# Mutating a minibinder against the kinase BtrW

Target, the serine/threonine-protein kinase BtrW from Tropicibacter: MKAEQHGDGSITIRCVLSSTAEDVRAALAGINDLLIKHGRPPGLGDMWELALAEVLNNVVEHAYRDRSDGEIRVDLKFADSCLRARIVDFGAPMPGGVPPCGKMADLDVPTEDLPEGGFGWFLIRSLANRLTYHQCDGANHLTLEIPLQCEDNSA

Starting binder, 67 residues: GSRREESEEYREELIEVFEEFIRQAEIIIGRIERKSDPKSSRSRRRKERLEYYIRIMRRMLRSLRRQ

This is the structural model for those sequences.
């Protein structure tokens, strides 16, 4: 995992992780530590963590399913007001070629009929300003923008 | 609308999203806990993930509501 701070104050972070829940948690913790090291404590910073956690967990569970050695590439740019993130995986593409609809599940059904997906996409779509997805050459590319601040005092 | 008004609306929307997420997640967690299959690693991981998200969202809600 490597971070670079640029002249405009932005921080880029690049990492590669395996398709396990443990590696997702470790990556998120490492990103937090690098942001603190470079003097960027989170304002609304927990929003990026929630969104990335759910995106990465969806890659683990749906693109790679039973595989624990799948590769996930993460490219992040933390700017003043937003995070731009690109996640690349080489697992199964999303059905229908688009991210799922972001509606909450109907909970008036028996527990065994509760949907196991879609709940996280409701969260991701609620947090992200922009969400794009495409498949190219056996790779899935997911790009999103997450607000970092809600300041009313900016010029 | 001004930037202040837009920021306040966005903050209020986040509060509503987090409250609804927590409400639904707690229902799902309760249903998992009442099932008689404590050995399911999938159900345990789902519960642990939801508990982690709820913890973060409650911290953010506390901050958002103090504005």
């Amino acid at each position: 995992m490597k971070a670079e701070q640029h002249g405009d104050g932005s921080i880029t972070i690049r990492c590669v992780l395996s398709s396990t829940a443990e590696d997702v948690r470790a990556a998120l913790a490492g990103i937090n530590d690098l942001l603190i090291k470079h003097g960027r404590p989170p304002g609304l910073g927990d929003m990026w963590e929630l969104a990335l956690a759910e995106v990465l967990n969806n890659v683990v569970e749906h693109a790679y399913r039973d595989r624990s050695d799948g590769e996930i590439r993460v490219d992040l740019k933390f700017a003043d007001s937003c995070l731009r993130a690109r996640i690349v995986d080489f697992g199964a593409p999303m059905p229908g070629g688009v991210p799922p609809c972001g509606k909450m599940a109907d909970l008036d059904v028996p527990t065994e009929d509760l949907p196991e997906g879609g709940f996280g996409w409701f969260l991701i779509r609620s947090l992200a300003n922009r969400l794009t997805y495409h498949q190219c050459d056996g790779a899935n590319h997911l790009t999103l923008e997450i607000p970092l601040q809600c300041e009313d005092n900016s010029a | 609308g001004s930037r202040r008004e837009e920021s306040e609306e966005y903050r209020e929307e986040l509060i509503e999203v987090f409250e609804e997420f927590i409400r639904q997640a707690e229902i799902i967690i309760g249903r998992i806990e009442r099932k008689s299959d404590p050995k399911s690693s999938r159900s345990r991981r789902r519960k642990e993930r939801l508990e982690y998200y709820i913890r973060i969202m409650r911290r953010m809600l506390r901050s958002l509501r103090r504005q």

The site on BtrW has a hydrophobic patch formed by Met47, Leu50, Phe119, Phe122, Leu123 and Leu127. Beside it run the acidic Asp46, Glu49, Glu54 and Glu61, and a largely looped segment from Met104 to Glu116. The binder meets this surface with two helices.

All structures and binding changes here are computational predictions, not observations. Each round mutates the template, the best design up to that point.

## Round 1: Arg3→Thr/Arg42→Lys

Carrying Arg3→Thr/Arg42→Lys, the binder forms a predicted interaction that roughly matches the template's. Position 3 makes no lasting contact with either side chain. Binder Arg42 forms a salt bridge with target Glu116, which the shorter lysine only grazes, so this bridge appears dispensable. The template is unchanged.

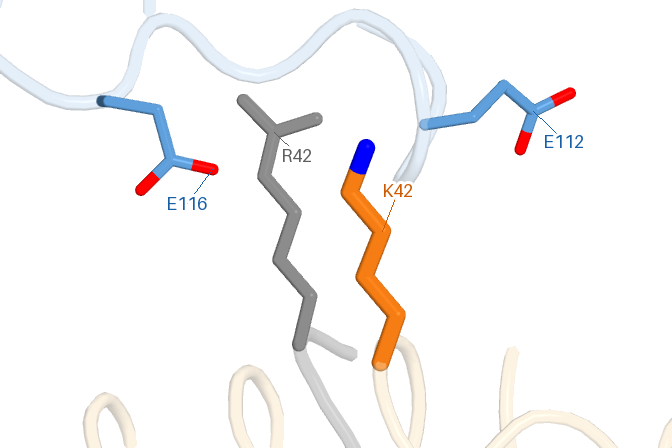
Arg42→Lys near target Glu112 and Glu116, with the old side chain gray, the new one orange and target residues blue. Here and below, any dashes link polar atoms that lie close in one sampled model; the text follows the consensus of the predictions, so the two can differ.

## Round 2: Glu20→Asp

In complex with the target, the Glu20→Asp variant is predicted to bind less favorably than the template and is dropped. Binder Glu20 rests against target Met104, while the variant has no reliable placement. Aspartate keeps the charge but is a poorer helix former, which may unsettle the first helix.

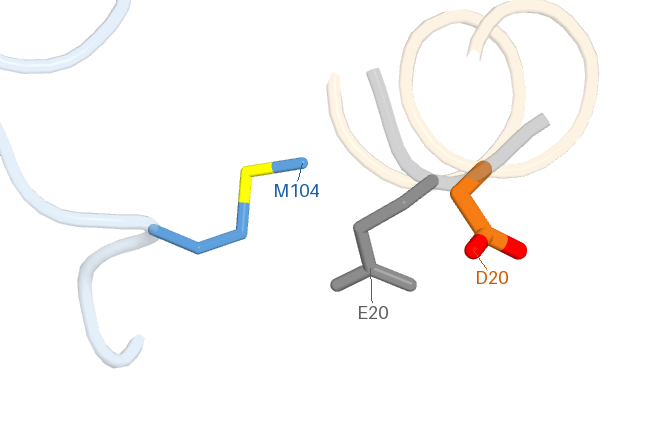
Glu20→Asp beside target Met104.

## Round 3: Arg31→Met

For Arg31→Met, predicted binding is steady, and the template stays. Binder Arg31 hydrogen-bonds to the backbone of target Leu107 and Val109 and lies against Thr111 and Leu114. Methionine instead packs against target Leu107 and Leu114, with a backbone hydrogen bond to Thr111, while binder Gln24 loses touch with Leu107. The loop seems to accept either polar or hydrophobic contact.

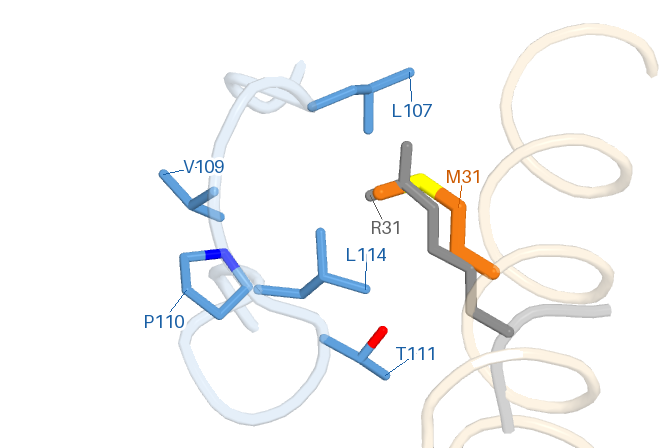
Arg31→Met with target Leu107, Val109, Thr111 and Leu114.

## Round 4: Arg31→Gln/Arg42→Tyr/Met57→Trp

Arg31→Gln/Arg42→Tyr/Met57→Trp is expected to weaken binding and is not kept. The variant's pose is uncertain. Both arginines have already proved replaceable, though by other residues, so some suspicion falls on position 57. There the flexible methionine fits against target Leu50 and Leu123, where tryptophan may be too bulky.

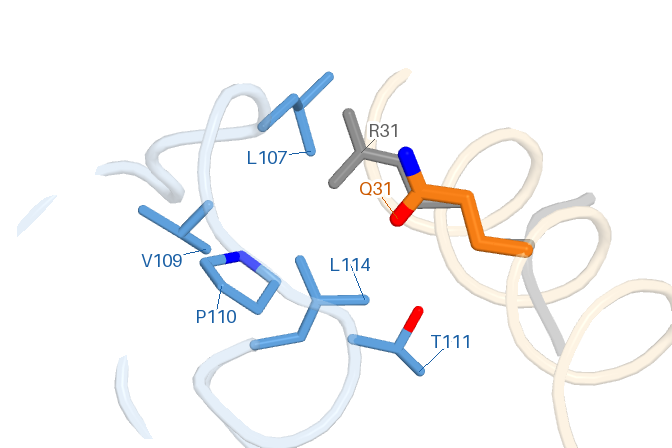
Arg31→Gln with target Leu107, Val109, Thr111 and Leu114.

## Round 5: Arg49→His/Met60→Gln

If the binder acquires Arg49→His/Met60→Gln, the modelled complex is less stable, so the template stands. Binder Arg49 lies along target Asn57 and pairs with Glu61, and binder Met60 covers target Asp46 and Met47. No dependable structure emerges for the variant. Histidine, shorter and mostly neutral, probably cannot sustain the salt bridge, but the two effects are not separated.

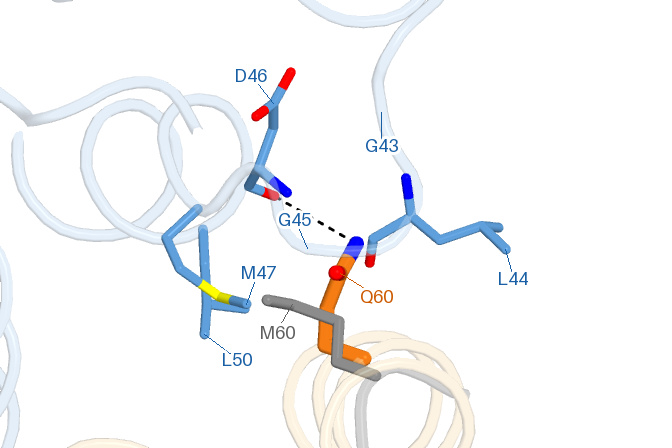
Met60→Gln near target Gly45, Asp46, Met47 and Leu50.

## Round 6: Tyr10→Glu/Ile28→Leu/Tyr52→Val

With Tyr10→Glu/Ile28→Leu/Tyr52→Val, the computed interaction is weaker than the template's, and the variant is discarded. Binder Tyr10 brushes target Met47, Leu127 and Pro147, Ile28 brushes target Leu114, and Tyr52 hydrogen-bonds to target Glu49. Valine cannot make that bond, and glutamate puts charge near nonpolar residues. Without a trustworthy pose, the cause remains open.

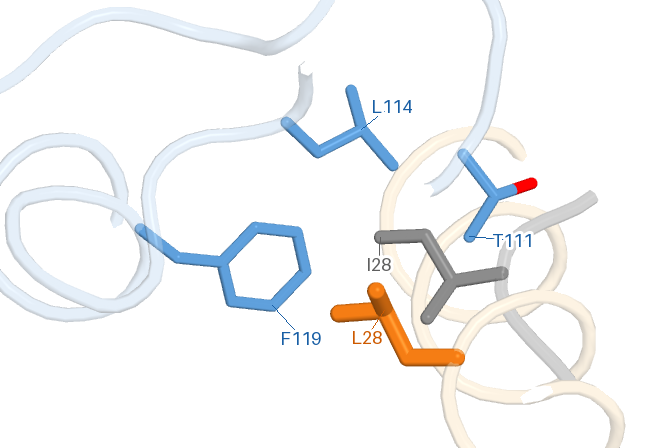
Ile28→Leu near target Thr111, Leu114 and Phe119.

## Round 7: Arg4→His/Arg49→Tyr/Met60→Asn

The Arg4→His/Arg49→Tyr/Met60→Asn variant is predicted to bind less favorably than the template, has no well-defined position on the target and is set aside. Binder Arg4 has no persistent contact to lose. As in round 5, the charge facing target Glu61 and the packing against target Asp46 and Met47 are altered together, and either could matter.

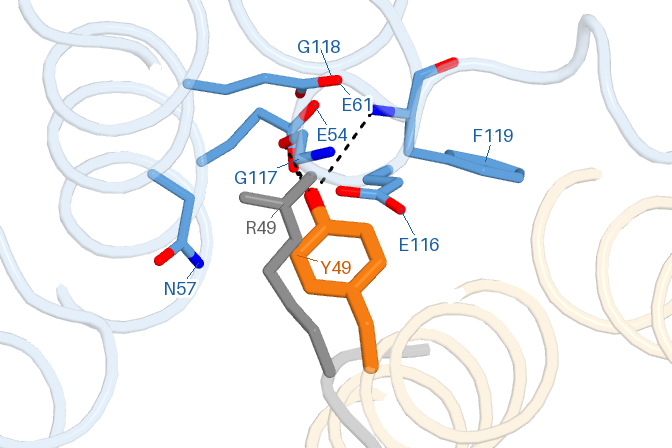
Arg49→Tyr near target Glu54, Asn57 and Glu61.

## Round 8: Phe18→Asn

For Phe18→Asn, predicted binding is lower, and phenylalanine is retained. The ring of binder Phe18 sits against target Leu50 and Leu127, whereas the variant cannot be placed with confidence. A small polar amide probably leaves these leucines poorly covered and finds no hydrogen-bond partner among them.

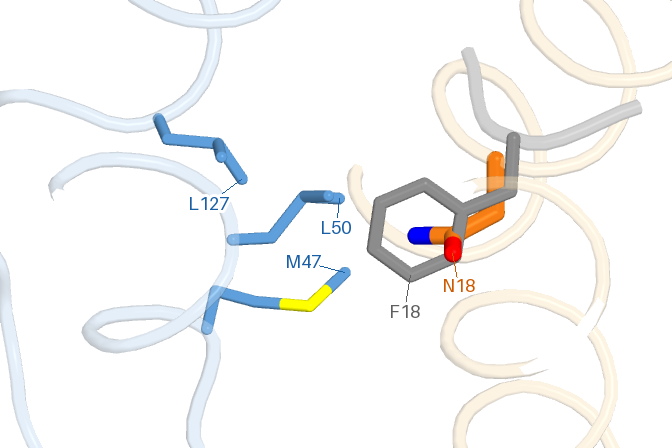
Phe18→Asn with target Met47, Leu50 and Leu127.

## Round 9: Tyr53→Thr/Met60→Ser

Tyr53→Thr/Met60→Ser is expected to improve binding and becomes the template. Binder Tyr53 packs against target Leu50 and Glu54 and hydrogen-bonds to Glu54 and Asn57. Threonine keeps just the bond to Glu54. Binder Ser60 trades methionine's contacts for a place against target Gly45, bonding to its backbone.

Elsewhere, binder Arg49 gains a hydrogen bond to target Asn58, Arg46 gains one to the target Thr111 backbone, and Ser7 meets target Cys150, although Arg31 leaves target Leu114. The smaller side chains may let the second helix seat more closely, but neither can be credited alone.

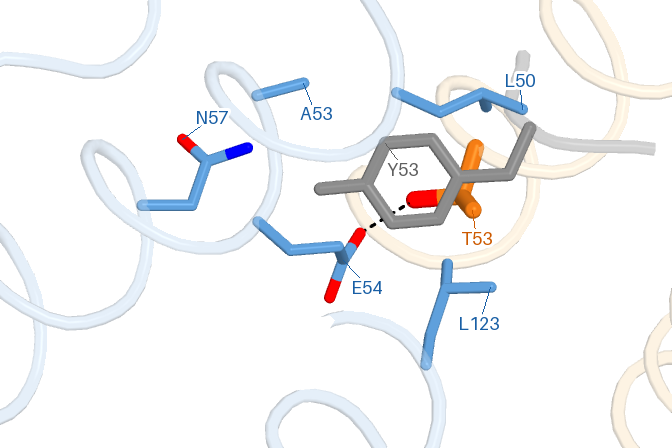
Tyr53→Thr with target Leu50, Glu54 and Asn57.

## Round 10: Gly1→Leu/Tyr52→Phe

Given Gly1→Leu/Tyr52→Phe, the complex is predicted to be about as stable as before, and the template stays. Position 1 remains clear of the target. Binder Tyr52 now leans on target Arg25, and phenylalanine adds Leu28, so the hydroxyl seems unnecessary. Possibly offsetting this, binder Ser7, Phe21 and Arg46 lose packing with target Cys150, Met104 and Glu116, respectively.

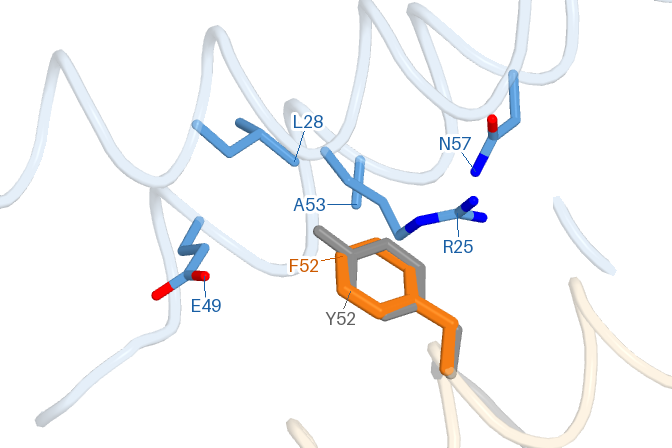
Tyr52→Phe near target Arg25 and Leu28.

## Round 11: Ile27→Arg/Ile56→Leu

Carrying Ile27→Arg/Ile56→Leu, the binder forms a stronger predicted interaction, and both mutations enter the template. Arginine gives up the contact of binder Ile27 with target Leu107 and finds no regular partner. Leucine occupies isoleucine's place against target Glu49 and Leu50.

Binder Tyr52, Ser60 and Ser63 pick up target Ala53, Met47 and Leu44, respectively, while binder Ser7, Gln24 and Ile28 lose target Cys150, Met104 and Leu114. Both new residues favor helices more than isoleucine does, which may help, but the contacts alone do not explain the gain.

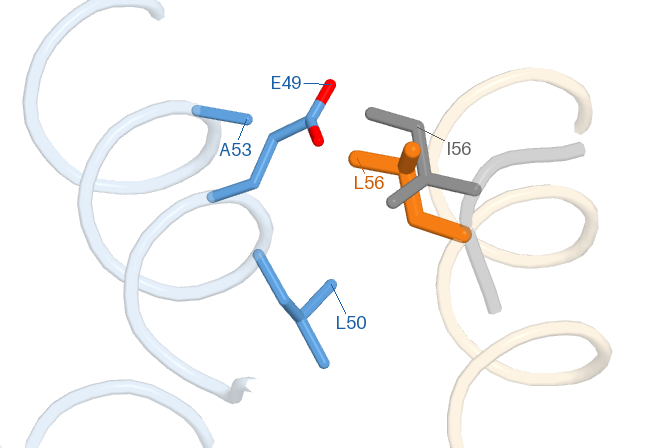
Ile56→Leu with target Glu49, Leu50 and Ala53.

## Round 12: Glu48→Asp/Arg66→Ala

The Glu48→Asp/Arg66→Ala variant is computed to bind about as favorably as the template and is not adopted. Binder Glu48 has no stable contact, whereas aspartate makes a backbone hydrogen bond with target Arg25. Alanine removes the faint contact of binder Arg66 with target Leu44, and binder Arg46 comes away from target Leu114. These peripheral exchanges appear to matter little.

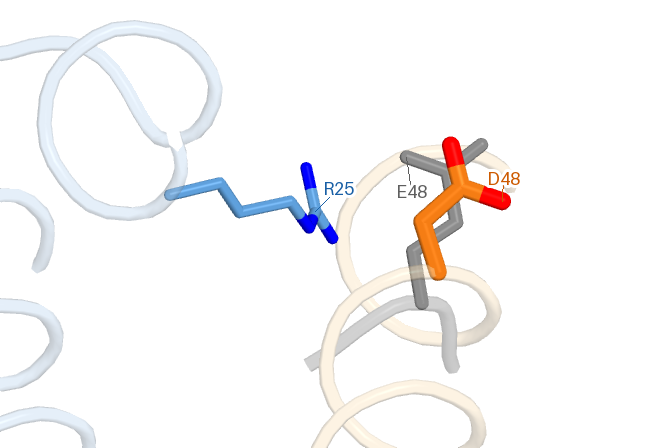
Glu48→Asp beside target Arg25.

## Round 13: Glu20→Ala/Glu48→Asp/Ser63→Lys

For Glu20→Ala/Glu48→Asp/Ser63→Lys, computed binding is essentially level, leaving the template in place. Binder Ala20 only skims target Met104, and Asp48 only skims target Arg25. Lysine exchanges serine's hold on target Leu44 and the Gly45 backbone for a salt bridge with Asp46.

The binder shifts, gaining contacts with target Ala105 and Phe119 while its Phe18, Ser60 and Leu64 leave target Met47. The tolerance of alanine suggests that round 2 reflects a drawback of aspartate more than lost Met104 packing.

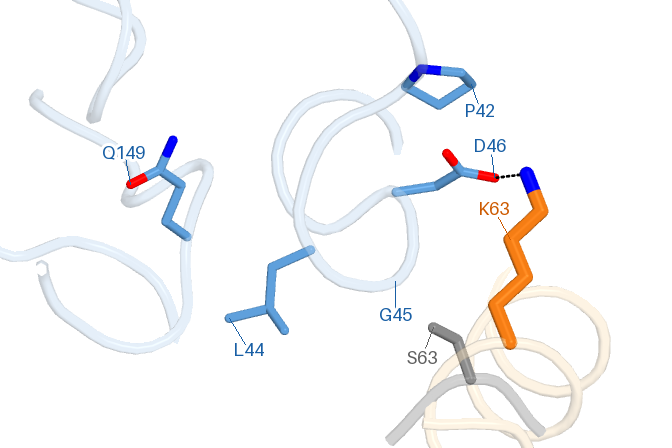
Ser63→Lys near target Leu44, Gly45 and Asp46.

## Round 14: Leu14→Ile/Met57→Arg

Leu14→Ile/Met57→Arg is expected to weaken binding sharply and is rejected. No credible pose is found. Binder Leu14 lightly touches target Met47, Ser126 and Leu127, and isoleucine preserves its nonpolar character. The likelier cause is arginine, which brings charge to methionine's spot against target Leu50 and Leu123, although it is not tested alone.

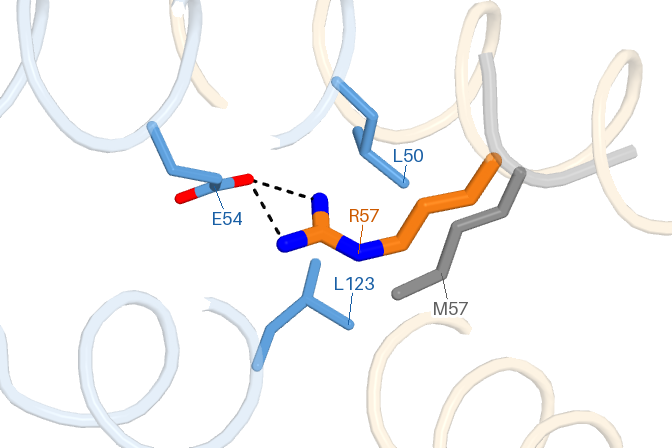
Met57→Arg with target Leu50, Glu54 and Leu123.

## Round 15: Arg49→Asn/Ser63→Leu

If the binder acquires Arg49→Asn/Ser63→Leu, the predicted complex is far less stable, and the template remains. Binder Arg49 by now forms salt bridges with target Glu54 and Glu61, hydrogen-bonds to Asn58 and the Glu54 backbone, and lies along Asn57. Asparagine lacks both its reach and its charge. Leucine also removes the hydroxyl of binder Ser63 near target Gly45, and the unresolved pose cannot distinguish these effects.

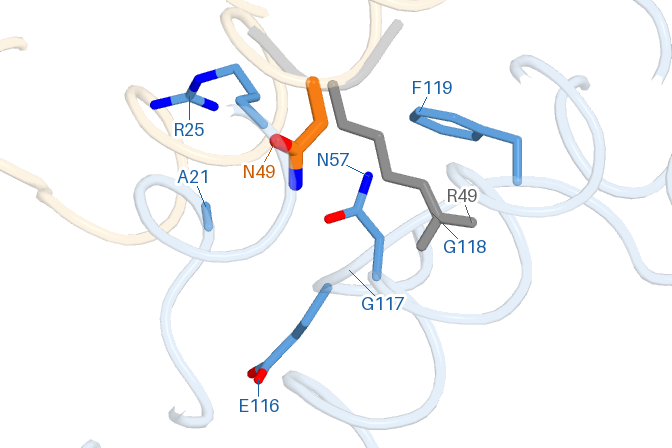
Arg49→Asn near target Arg25, Asn57 and Glu116.

## Round 16: Ser63→Lys

With Ser63→Lys alone, the modelled interaction roughly matches the template's, and serine stays. Lysine again leaves target Leu44 and Gly45 to pair with Asp46, and the binder moves. Binder Arg59 also pairs with Asp46, and binder Ala25 and Leu50 reach target Phe119. Against this, binder Arg45 loses its salt bridge to target Asp66, and Ser60 and Leu64 lose target Met47. The gains and losses apparently cancel.

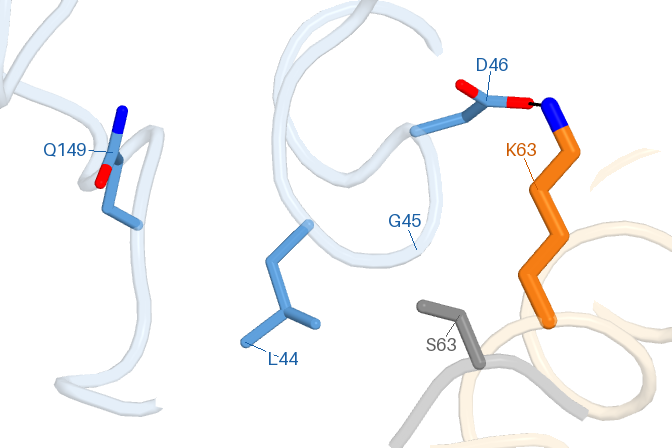
Ser63→Lys with target Leu44, Gly45, Asp46 and Gln149.

## Round 17: Arg49→Ala

In complex with the target, the Arg49→Ala variant is predicted to bind far less favorably than the template and is abandoned. It has no settled pose, and a methyl group cannot replace arginine's bonds to target Glu54, Asn58 and Glu61. This single mutation suggests that binder Arg49 is an anchor, and that its loss contributes to the declines in rounds 5, 7 and 15.

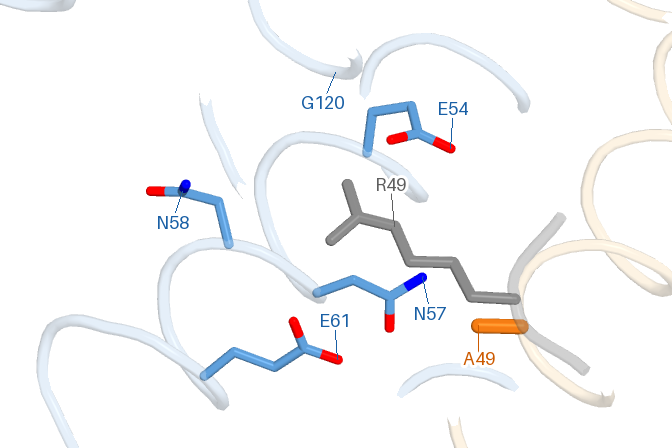
Arg49→Ala with target Glu54, Asn57, Asn58 and Glu61.

## Round 18: Phe21→Ser/Tyr52→Phe/Arg59→Lys

For Phe21→Ser/Tyr52→Phe/Arg59→Lys, predicted binding is higher, and the variant becomes the template. Binder Ser21 keeps the old ring's contact with target Phe119 but not Met104. Phe52 keeps target Arg25 and swaps Ala53 for Leu28, and Lys59 preserves arginine's salt bridge with target Glu49.

Binder Tyr10, Gln24 and Ala25 gain target Leu44, Met104 and Phe119, respectively, while binder Phe18 and Ser60 lose target Met47 and Ser63 loses Leu44. Removing the ring at position 21 may let its neighbors approach. Tyr52→Phe brings no gain in round 10, but on another template, so the credit stays undivided.

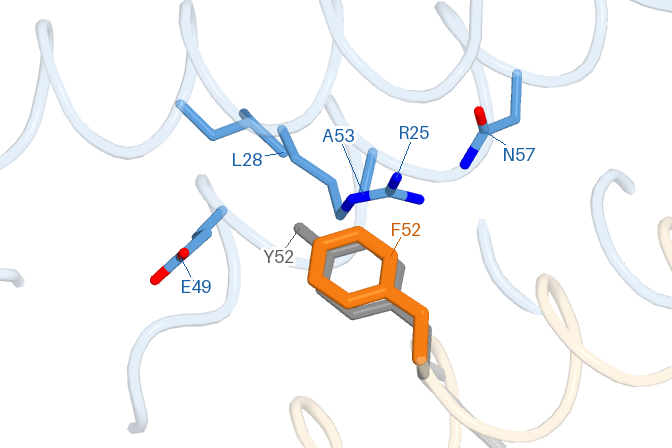
Tyr52→Phe with target Arg25, Leu28 and Ala53.

## Round 19: Val17→Phe

Val17→Phe is expected to improve binding and is kept. Binder Val17 touches only target Phe122, whereas phenylalanine spans Phe122, Leu123 and Ser126. Binder Ile28 and Met57 also meet target Phe119 as Ser21 leaves it. The larger ring probably covers hydrophobic surface that valine leaves exposed.

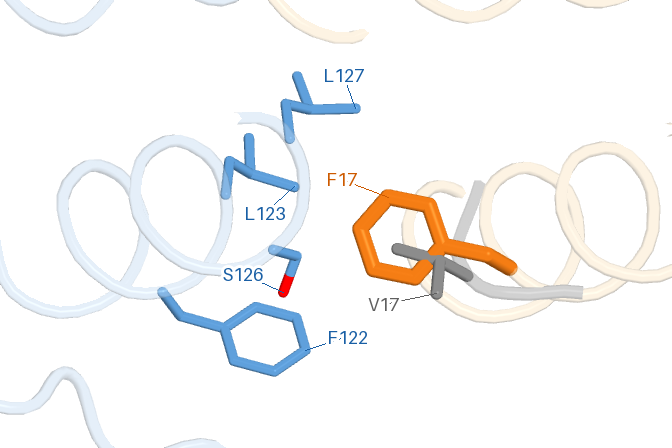
Val17→Phe with target Phe122, Leu123, Ser126 and Leu127.

## Final design

The round 19 variant is the best overall, with a confidently modelled interface and far better predicted binding than the start. It carries Val17→Phe/Phe21→Ser/Ile27→Arg/Tyr52→Phe/Tyr53→Thr/Ile56→Leu/Arg59→Lys/Met60→Ser.

Final sequence: GSRREESEEYREELIEFFEESIRQAERIIGRIERKSDPKSSRSRRRKERLEFTIRLMRKSLRSLRRQ

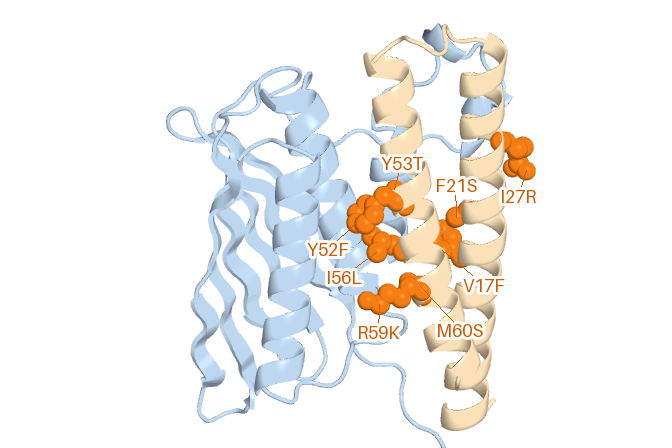
The final complex, with the target pale blue, the binder pale orange and side chains that differ from the start as orange spheres.

## What the predictions favor

The predictions favor hydrophobic coverage of the target patch, with binder Phe17 on target Phe122 and Leu123, Phe18 on target Leu50 and Leu127, and Met57 on target Leu50, Phe119 and Leu123. Beside it, they favor the long, positive Arg49 facing target Glu54 and Glu61. Single mutations support positions 17, 18 and 49, while the case for 57 rests on combinations.

Small hydroxyl-bearing residues at binder positions 21, 53 and 60 also feature in favored combinations, Thr53 bonding to target Glu54 and Ser60 to the target Gly45 backbone. Binder Phe52 lies on target Arg25 and Leu28, while Leu56 and Lys59 engage target Glu49. Positions 31, 42 and 63 tolerate some substitution, and extra salt bridges to target Asp46 bring no net predicted benefit.

The predictions argue against replacing binder Arg49, against a small polar residue at 18 or aspartate at 20, and, less certainly, against charge or a bulky ring at 57.